Engineer: The target is the replicative helicase inhibitor G39P N-terminal domain-containing protein from Varibaculum cambriense. Where does our 91-residue minibinder sit on it?

Target sequence: MITKTLAAEIIGYLAGCGVLNVKGENQALIWADYLNHAGENITEALKSDVEAATRNLVLTWQNSREYAPRISPEALAHEIRKIQAARLNAVENAAPENSRINPPENPDSYVTWEKTRRFLIAVKALPVETAEREALTKARQISKLPAQRSEK

Starting binder: SSEENLSPEQRSDRTALKILAGAKKVFEQAGFEFTAESIISIVRLGFGDRDGEVEAKLRQAIEESEEGDVEEVLERYAELAAEAEEEEEEE

The two are predicted to dock like this:
Amino acid sequence: MITKTLAAEIIGYLAGCGVLNVKGENQALIWADYLNHAGENITEALKSDVEAATRNLVLTWQNSREYAPRISPEALAHEIRKIQAARLNAVENAAPENSRINPPENPDSYVTWEKTRRFLIAVKALPVETAEREALTKARQISKLPAQRSEK
Amino acid sequence: SSEENLSPEQRSDRTALKILAGAKKVFEQAGFEFTAESIISIVRLGFGDRDGEVEAKLRQAIEESEEGDVEEVLERYAELAAEAEEEEEEE
């Protein structure tokens, strides 16, 4: 959840760094609205990831040689997703034998389990074992719904 | 000193003052109250939990200022930053 206050803080930081012009009284509202509709990865992002992504925008802007990159809420969302993806990749590359330790026994639940597992690792930064257990709980809940129990 | 060789702490303090001035302007334009809590949140955004010297000076400035007077907080913070800079130069 990106609050209007957090959006204002982000804009203030970027303006203070000289990479963003303050545009008017609705700027923070527009940024918060965009980010809150940019998908679950953004709305459920860790505040620390939002902060790191904001700093990355400044670094990217400062390293541009021809044209300053456009600083926008879309660019911020992109940087947040990059941090989340990097976290997941680091986990899966560092110790593959410690991954997928607790898969569901029912193969019909595997897709839901894996999607949830990846979300909890990437977005919520949960330890692998915790993420797999929580994903299993969710996969079992969904398999009880009529739509998820299309068979038998 | 008029030199461009700022210490890491001096760079952080000057950056923090600039950021807080910009954020205050954004808050005013958005109609949000700019408070001591706002100051701490913004500093944590820019410097994270790893750089405690800026936050520590700001918390001291808040404690030494009239409650709710964020302009006094920023002035007092600038004073604390200047005092730290003088101590470094004397040694």
């Amino acid at each position: 959840m990106i609050t209007k206050t957090l959006a204002a803080e982000i804009i203030g930081y970027l303006a203070g760094c000289g990479v963003l012009n303050v545009k008017g009284e609705n700027q923070a509202l527009i940024w918060a609205d965009y980010l809150n509709h940019a998908g679950e990865n953004i709305t459920e992002a860790l505040k620390s990831d939002v902060e790191a992504a904001t700093r990355n925008l400044v670094l990217t802007w400062q390293n541009s040689r021809e044209y300053a990159p456009r600083i926008s809420p879309e660019a911020l969302a992109h940087e947040i997703r990059k941090i989340q993806a990097a976290r997941l990749n680091a986990v899966e590359n560092a110790a593959p034998e410690n991954s997928r330790i607790n898969p569901p026994e029912n193969p019909d639940s595997y897709v839901t389990w894996e999607k949830t597992r990846r979300f909890l690792i990437a977005v919520k930064a949960l330890p692998v074992e915790t993420a797999e257990r929580e994903a299993l709980t969710k996969a079992r809940q969904i398999s009880k719904l009529p739509a998820q129990r299309s068979e038998k | 000193s008029s030199e461009e060789n700022l210490s890491p702490e001096q760079r952080s303090d000057r950056t923090a003052l600039k950021i807080l001035a910009g954020a205050k302007k954004v808050f005013e334009q958005a109609g949000f109250e700019f408070t001591a809590e706002s100051i701490i949140s913004i500093v944590r955004l820019g410097f994270g939990d790893r750089d405690g010297e800026v936050e520590a000076k700001l918390r001291q400035a808040i404690e030494e200022s009239e409650e709710g007077d964020v302009e006094e907080v920023l002035e007092r913070y600038a004073e604390l930053a200047a005092e730290a800079e003088e101590e470094e130069e004397e040694e």

Analyst: On a mostly helical surface. Binder helix 1 lies along the target stretch from T5 to C17, and helix 2 reaches from there to target E51, T54 and R55. All structures and binding effects here are a prediction model's plausible guesses, not measurements. Each design is compared with its parent, the best so far.

Engineer: Imagine F27Y with F47Q. In helix 1, F27 contacts target T5, A8 and E9; in helix 2, F47 grazes target R55. How does affinity compare?

Analyst: Predicted affinity is lower, so the parent stays. Y27 keeps only target A8, while Q47 still grazes R55. The added hydroxyl may suit this patch poorly, but either mutation could be responsible.

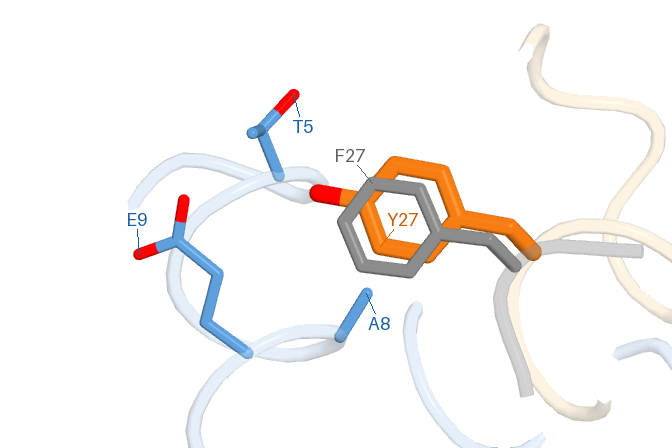
F27Y beside target T5, A8 and E9, with the old side chain gray, the new one orange and target residues blue. Throughout, dashed lines are the polar contacts of just the one model drawn; the text goes by what most predictions agree on, which may be fewer bonds.

Engineer: In helix 2, L45 nestles against target E9, I10, Y13, E51 and T54, its backbone hydrogen-bonding to R55. How does L45R affect recognition?

Analyst: Predicted recognition suffers badly, and no reliable bound arrangement emerges. A charged group probably fits poorly where leucine buries hydrocarbon.

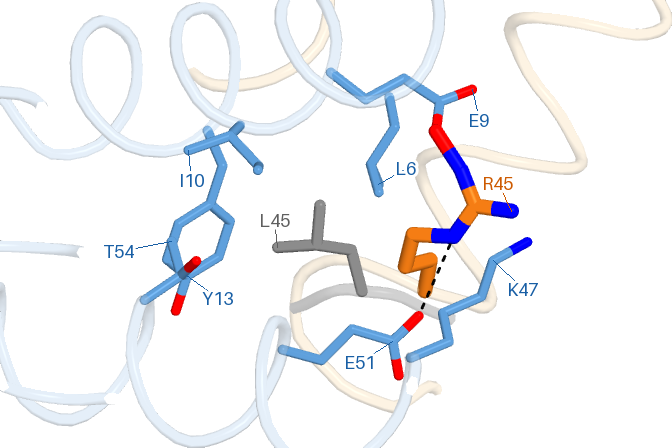
L45R among target E9, I10, Y13, E51 and T54.

Engineer: What about L45M there, plus S41T, where serine only brushes target E9?

Analyst: Positive, strongly so in the prediction, and this becomes the parent. M45 keeps leucine's contacts. T41 meets target E9, K47 and E51, hydrogen-bonding to K47. Binder S38 gains a hydrogen bond to target E9, and binder F32 reaches target A28. Threonine's extra methyl and methionine's flexibility may seat helix 2 better, though the credit cannot be divided.

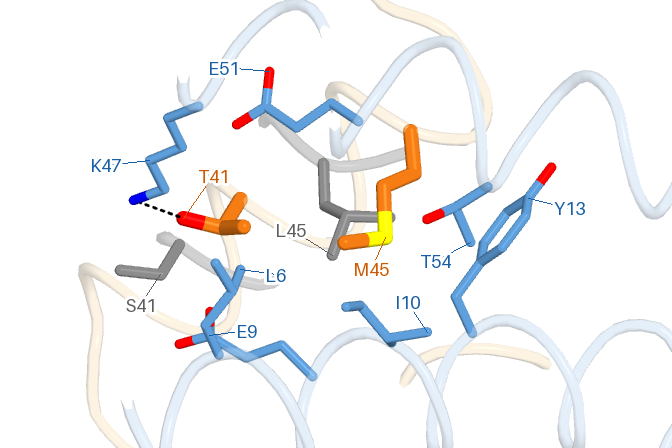
S41T and L45M among target E9, Y13, K47 and E51.

Engineer: F27 now rests on target A8 and E9. How does affinity compare with F27A?

Analyst: It is predicted to be much lower. Alanine holds no lasting contact, presumably being too short to reach.

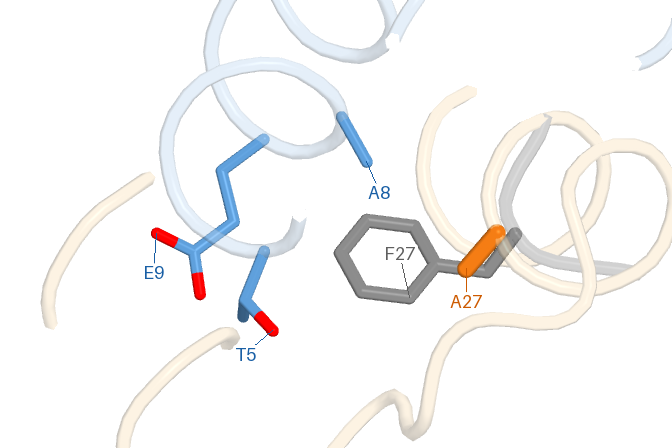
F27A beside target T5, A8 and E9.

Engineer: And recognition with F27L, on that same patch?

Analyst: It looks essentially the same in the model, so F27 stays. Leucine still touches target A8 and E9, with small shifts elsewhere, suggesting that the aromatic ring is dispensable.

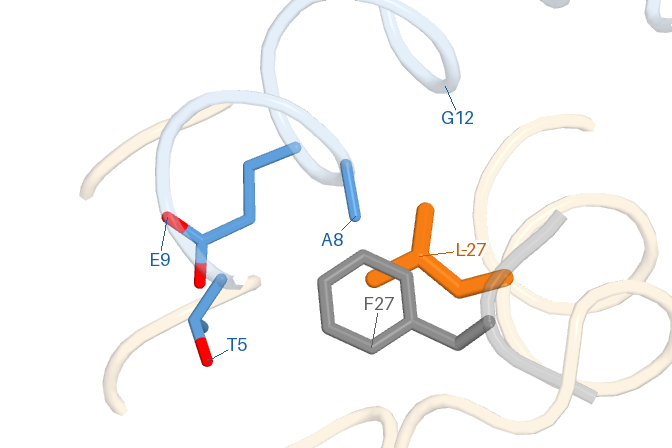
F27L beside target T5, A8, E9 and G12.

Engineer: A23, in helix 1, sits against target G12. What is the effect of A23F?

Analyst: Strongly negative for predicted binding. F23 touches target G12, Y13 and G16, but binder I19 loses target Y13, G16 and C17. Glycine lets helices approach closely, and the ring probably wedges them apart.

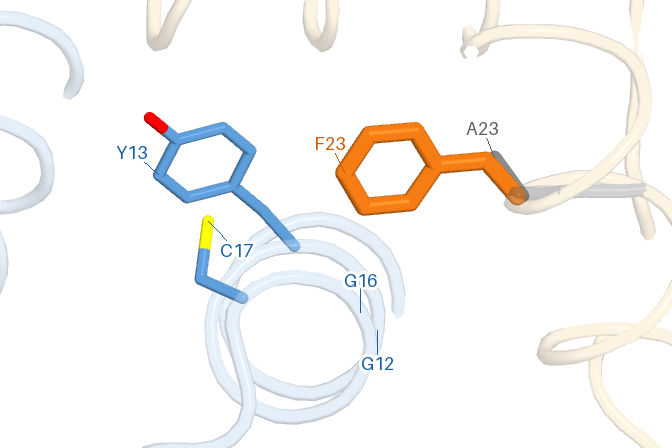
A23F near target G12, Y13, G16 and C17, with the old binder laid onto the new pose.

Engineer: Suppose we make F32V, in the loop where F32 touches target K4, A8 and A28. How does affinity compare?

Analyst: Predicted affinity is higher, and V32 is carried forward. It contacts target K4 and T5, binder Q29 reaches target G24, and the backbone of binder A30 hydrogen-bonds to target K4. The smaller side chain may let the end of helix 1 settle closer.

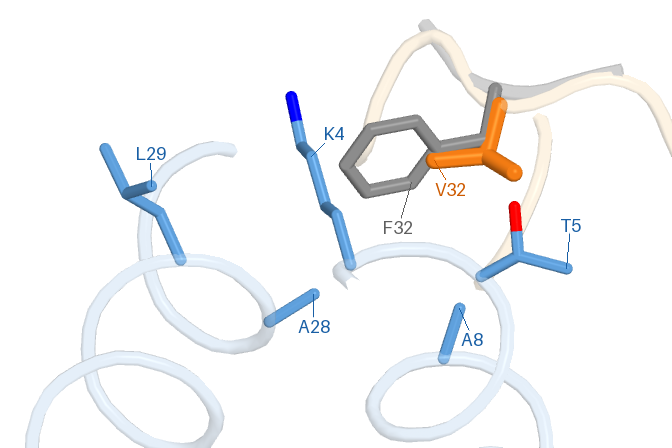
F32V near target K4, T5, A8 and A28.

Engineer: G46, in helix 2, skims target Y13 and R55. Does G46A alter recognition?

Analyst: Hardly, by prediction, so the parent stays. Alanine rests on target Y13 while binder R44 loses target E51, perhaps an even trade.

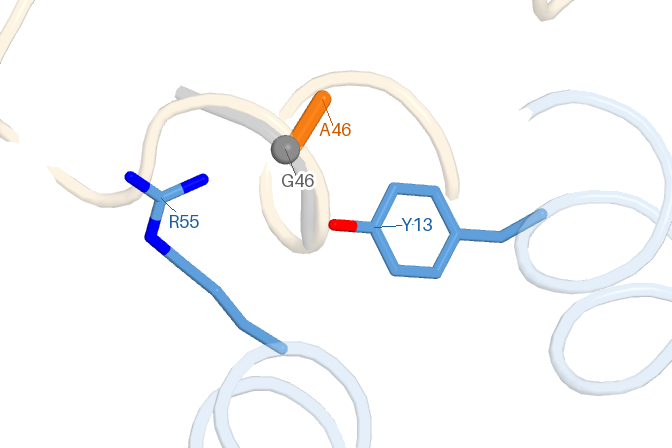
G46A beside target Y13 and R55.

Engineer: M45 lies among target E9, I10, Y13, E51 and T54. Your verdict on M45F?

Analyst: Negative, with a large predicted loss. Phenylalanine keeps those partners and makes a backbone hydrogen bond to target R55, yet binder T41 and R44 both lose target E51. The rigid ring may displace its neighbors.

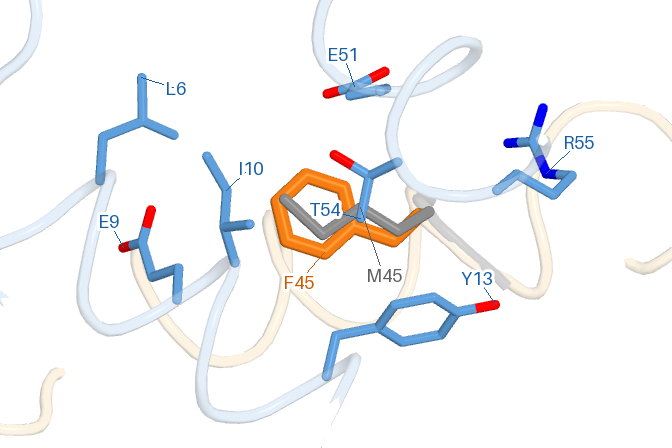
M45F among target E9, I10, Y13, E51, T54 and R55.

Engineer: Picture I19S with A23I. In helix 1, I19 covers target Y13, G16 and C17, and A23 faces target G12. What happens to affinity?

Analyst: It is expected to fall sharply. S19 merely grazes target G16, while I23 stays on target G12. Binder E9 and A16 pick up target L59 and Y13 respectively, and binder R44 nears the like-charged target K47. Lost hydrophobic cover and crowding at the glycine could both contribute.

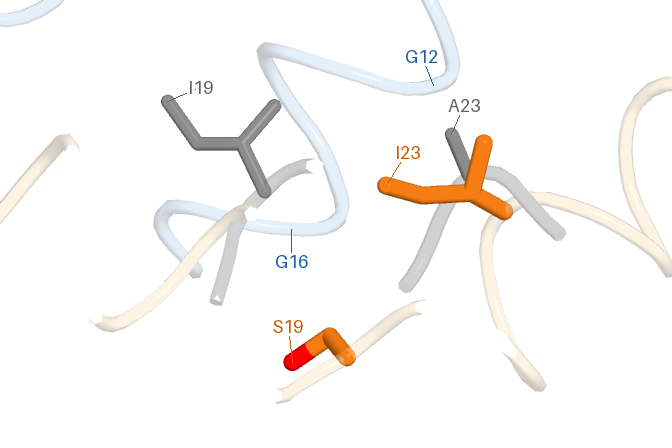
I19S and A23I near target G12 and G16, with the old binder laid onto the new pose.

Engineer: Back to F27, over target A8 and E9. How is recognition with F27M?

Analyst: About the same in the prediction, and F27 is retained. Methionine keeps both contacts, although binder Q29, T41 and M45 lose some packing. A sizeable nonpolar side chain again seems sufficient.

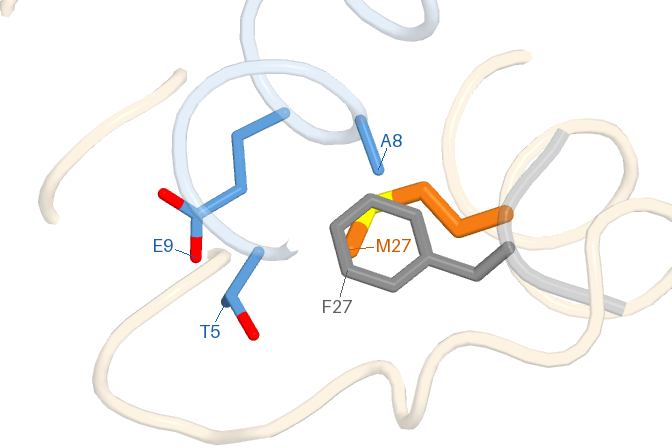
F27M beside target T5, A8 and E9.

Engineer: I42, in helix 2, presses against target E9 and Y13. What is the effect of I42T?

Analyst: Strongly negative, as modelled. T42 keeps only target Y13, and binder I19 loses target G16. Binder V26 gains target A8 and binder Q29 hydrogen-bonds to target G24's backbone, without compensating. Threonine is branched like isoleucine, but probably too small and polar here.

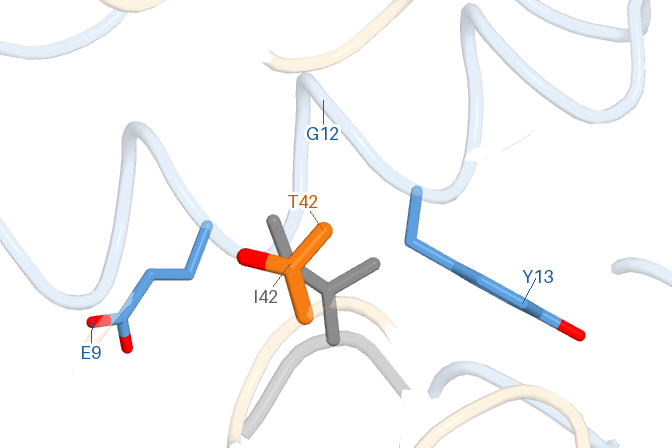
I42T beside target E9, G12 and Y13.

Engineer: Nearby, R44 leans on target E51. How would affinity compare with R44Y?

Analyst: Computed affinity is lower. Tyrosine only brushes target E51 and R55. A flexible, positive side chain likely suits the glutamate better.

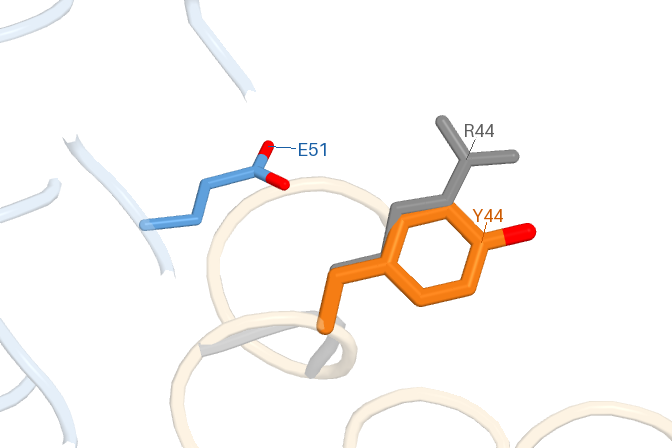
R44Y beside target E51.

Engineer: What does I42Y do to recognition, where isoleucine meets target E9 and Y13?

Analyst: Predicted recognition suffers greatly. Y42 touches target E9, G12 and Y13 and hydrogen-bonds to E9's backbone, while binder R44 forms a salt bridge with target E51. But binder A23 loses target G12, and binder M45 loses target E9. The bulk may disturb a fit worth more than the new bonds.

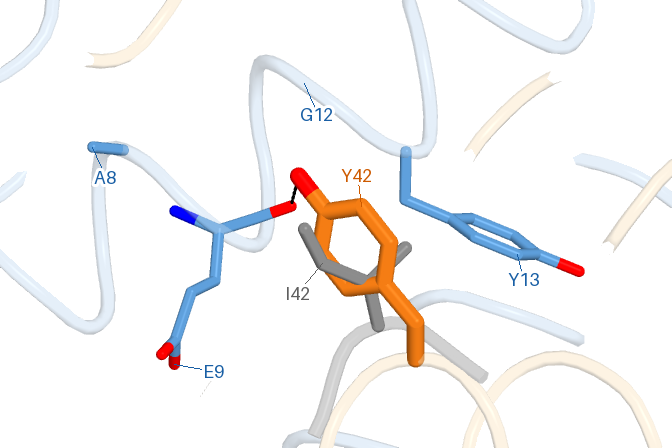
I42Y beside target A8, E9, G12 and Y13.

Engineer: What about F27Q, replacing the ring on target A8 and E9?

Analyst: Negative, and heavily so in the prediction. Q27 finds no stable contact, binder I19 loses target G16 and C17, and binder A23 loses target G12. Glutamine is roughly methionine's size, so polarity is the likely problem.

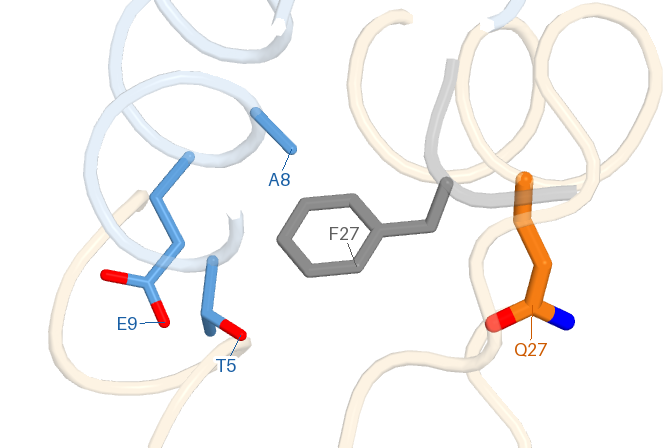
F27Q beside target T5, A8 and E9.

Engineer: K18, in helix 1, just reaches target G16. How does affinity compare with K18S?

Analyst: Predicted affinity is comparable, and the parent stays. Serine makes no persistent contact, but there is apparently little to lose.

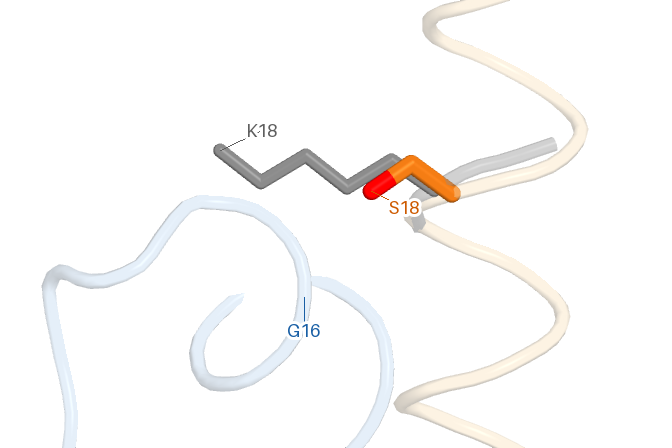
K18S near target G16.

Engineer: A30, near the end of helix 1, hydrogen-bonds through its backbone to target K4. How does A30Q affect recognition?

Analyst: Predicted recognition improves, and the mutation is kept. Q30 retains that bond, lies against target I11, E25, Q27 and A28, and hydrogen-bonds to the backbones of target G24, Q27 and A28. Binder Q29 also bonds to target V22's backbone. Glutamine's amide both donates and accepts hydrogen bonds, which probably suits the exposed backbone around this target loop.

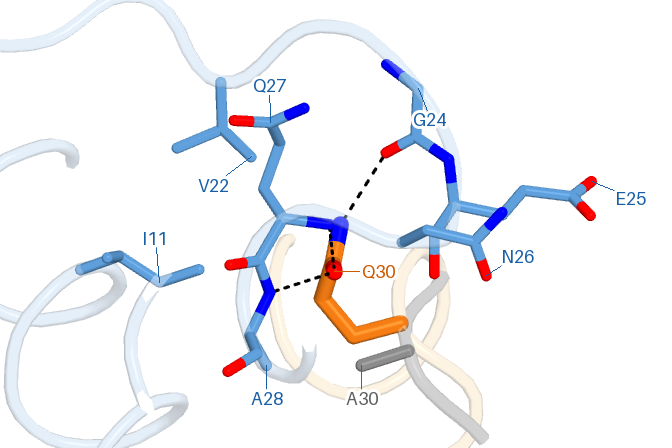
A30Q among target I11, V22, G24, E25, Q27 and A28.

Engineer: Which design is best overall?

Analyst: The one carrying A30Q, F32V, S41T and L45M. It is predicted to bind far better than the start, with a confidently modelled interface.

Its sequence: SSEENLSPEQRSDRTALKILAGAKKVFEQQGVEFTAESIITIVRMGFGDRDGEVEAKLRQAIEESEEGDVEEVLERYAELAAEAEEEEEEE

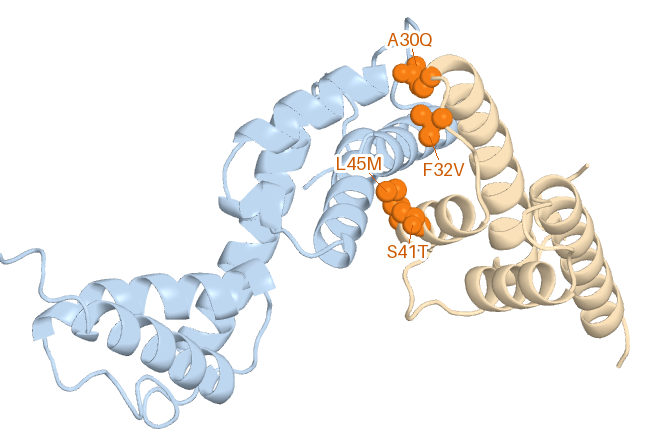
The final complex, with the target pale blue, the binder pale orange and side chains that differ from the start as orange spheres.

Engineer: So what does this target want from a binder?

Analyst: The predictions favor two closely fitted helices with polar contacts at their edges. On helix 1, that means hydrophobic I19 over target Y13, G16 and C17, small A23 against target G12, and a sizeable nonpolar residue at 27, whether phenylalanine, leucine or methionine. Binder V26 also packs here, though its alternatives are untested. Glutamine at 30 reaches the target's backbone, and valine is preferred to phenylalanine at 32.

On helix 2, they favor T41 and M45 as a pair, medium-sized hydrophobic I42, and R44 beside target E51, with binder S38 bonding to target E9. Binder positions 18 and 46 tolerate the small residues tried.

They disfavor bulk at 23, alanine or glutamine at 27, threonine or tyrosine at 42, tyrosine at 44, and arginine or phenylalanine at 45. Above all, they argue against adding a large ring that gains contacts of its own at its neighbors' expense.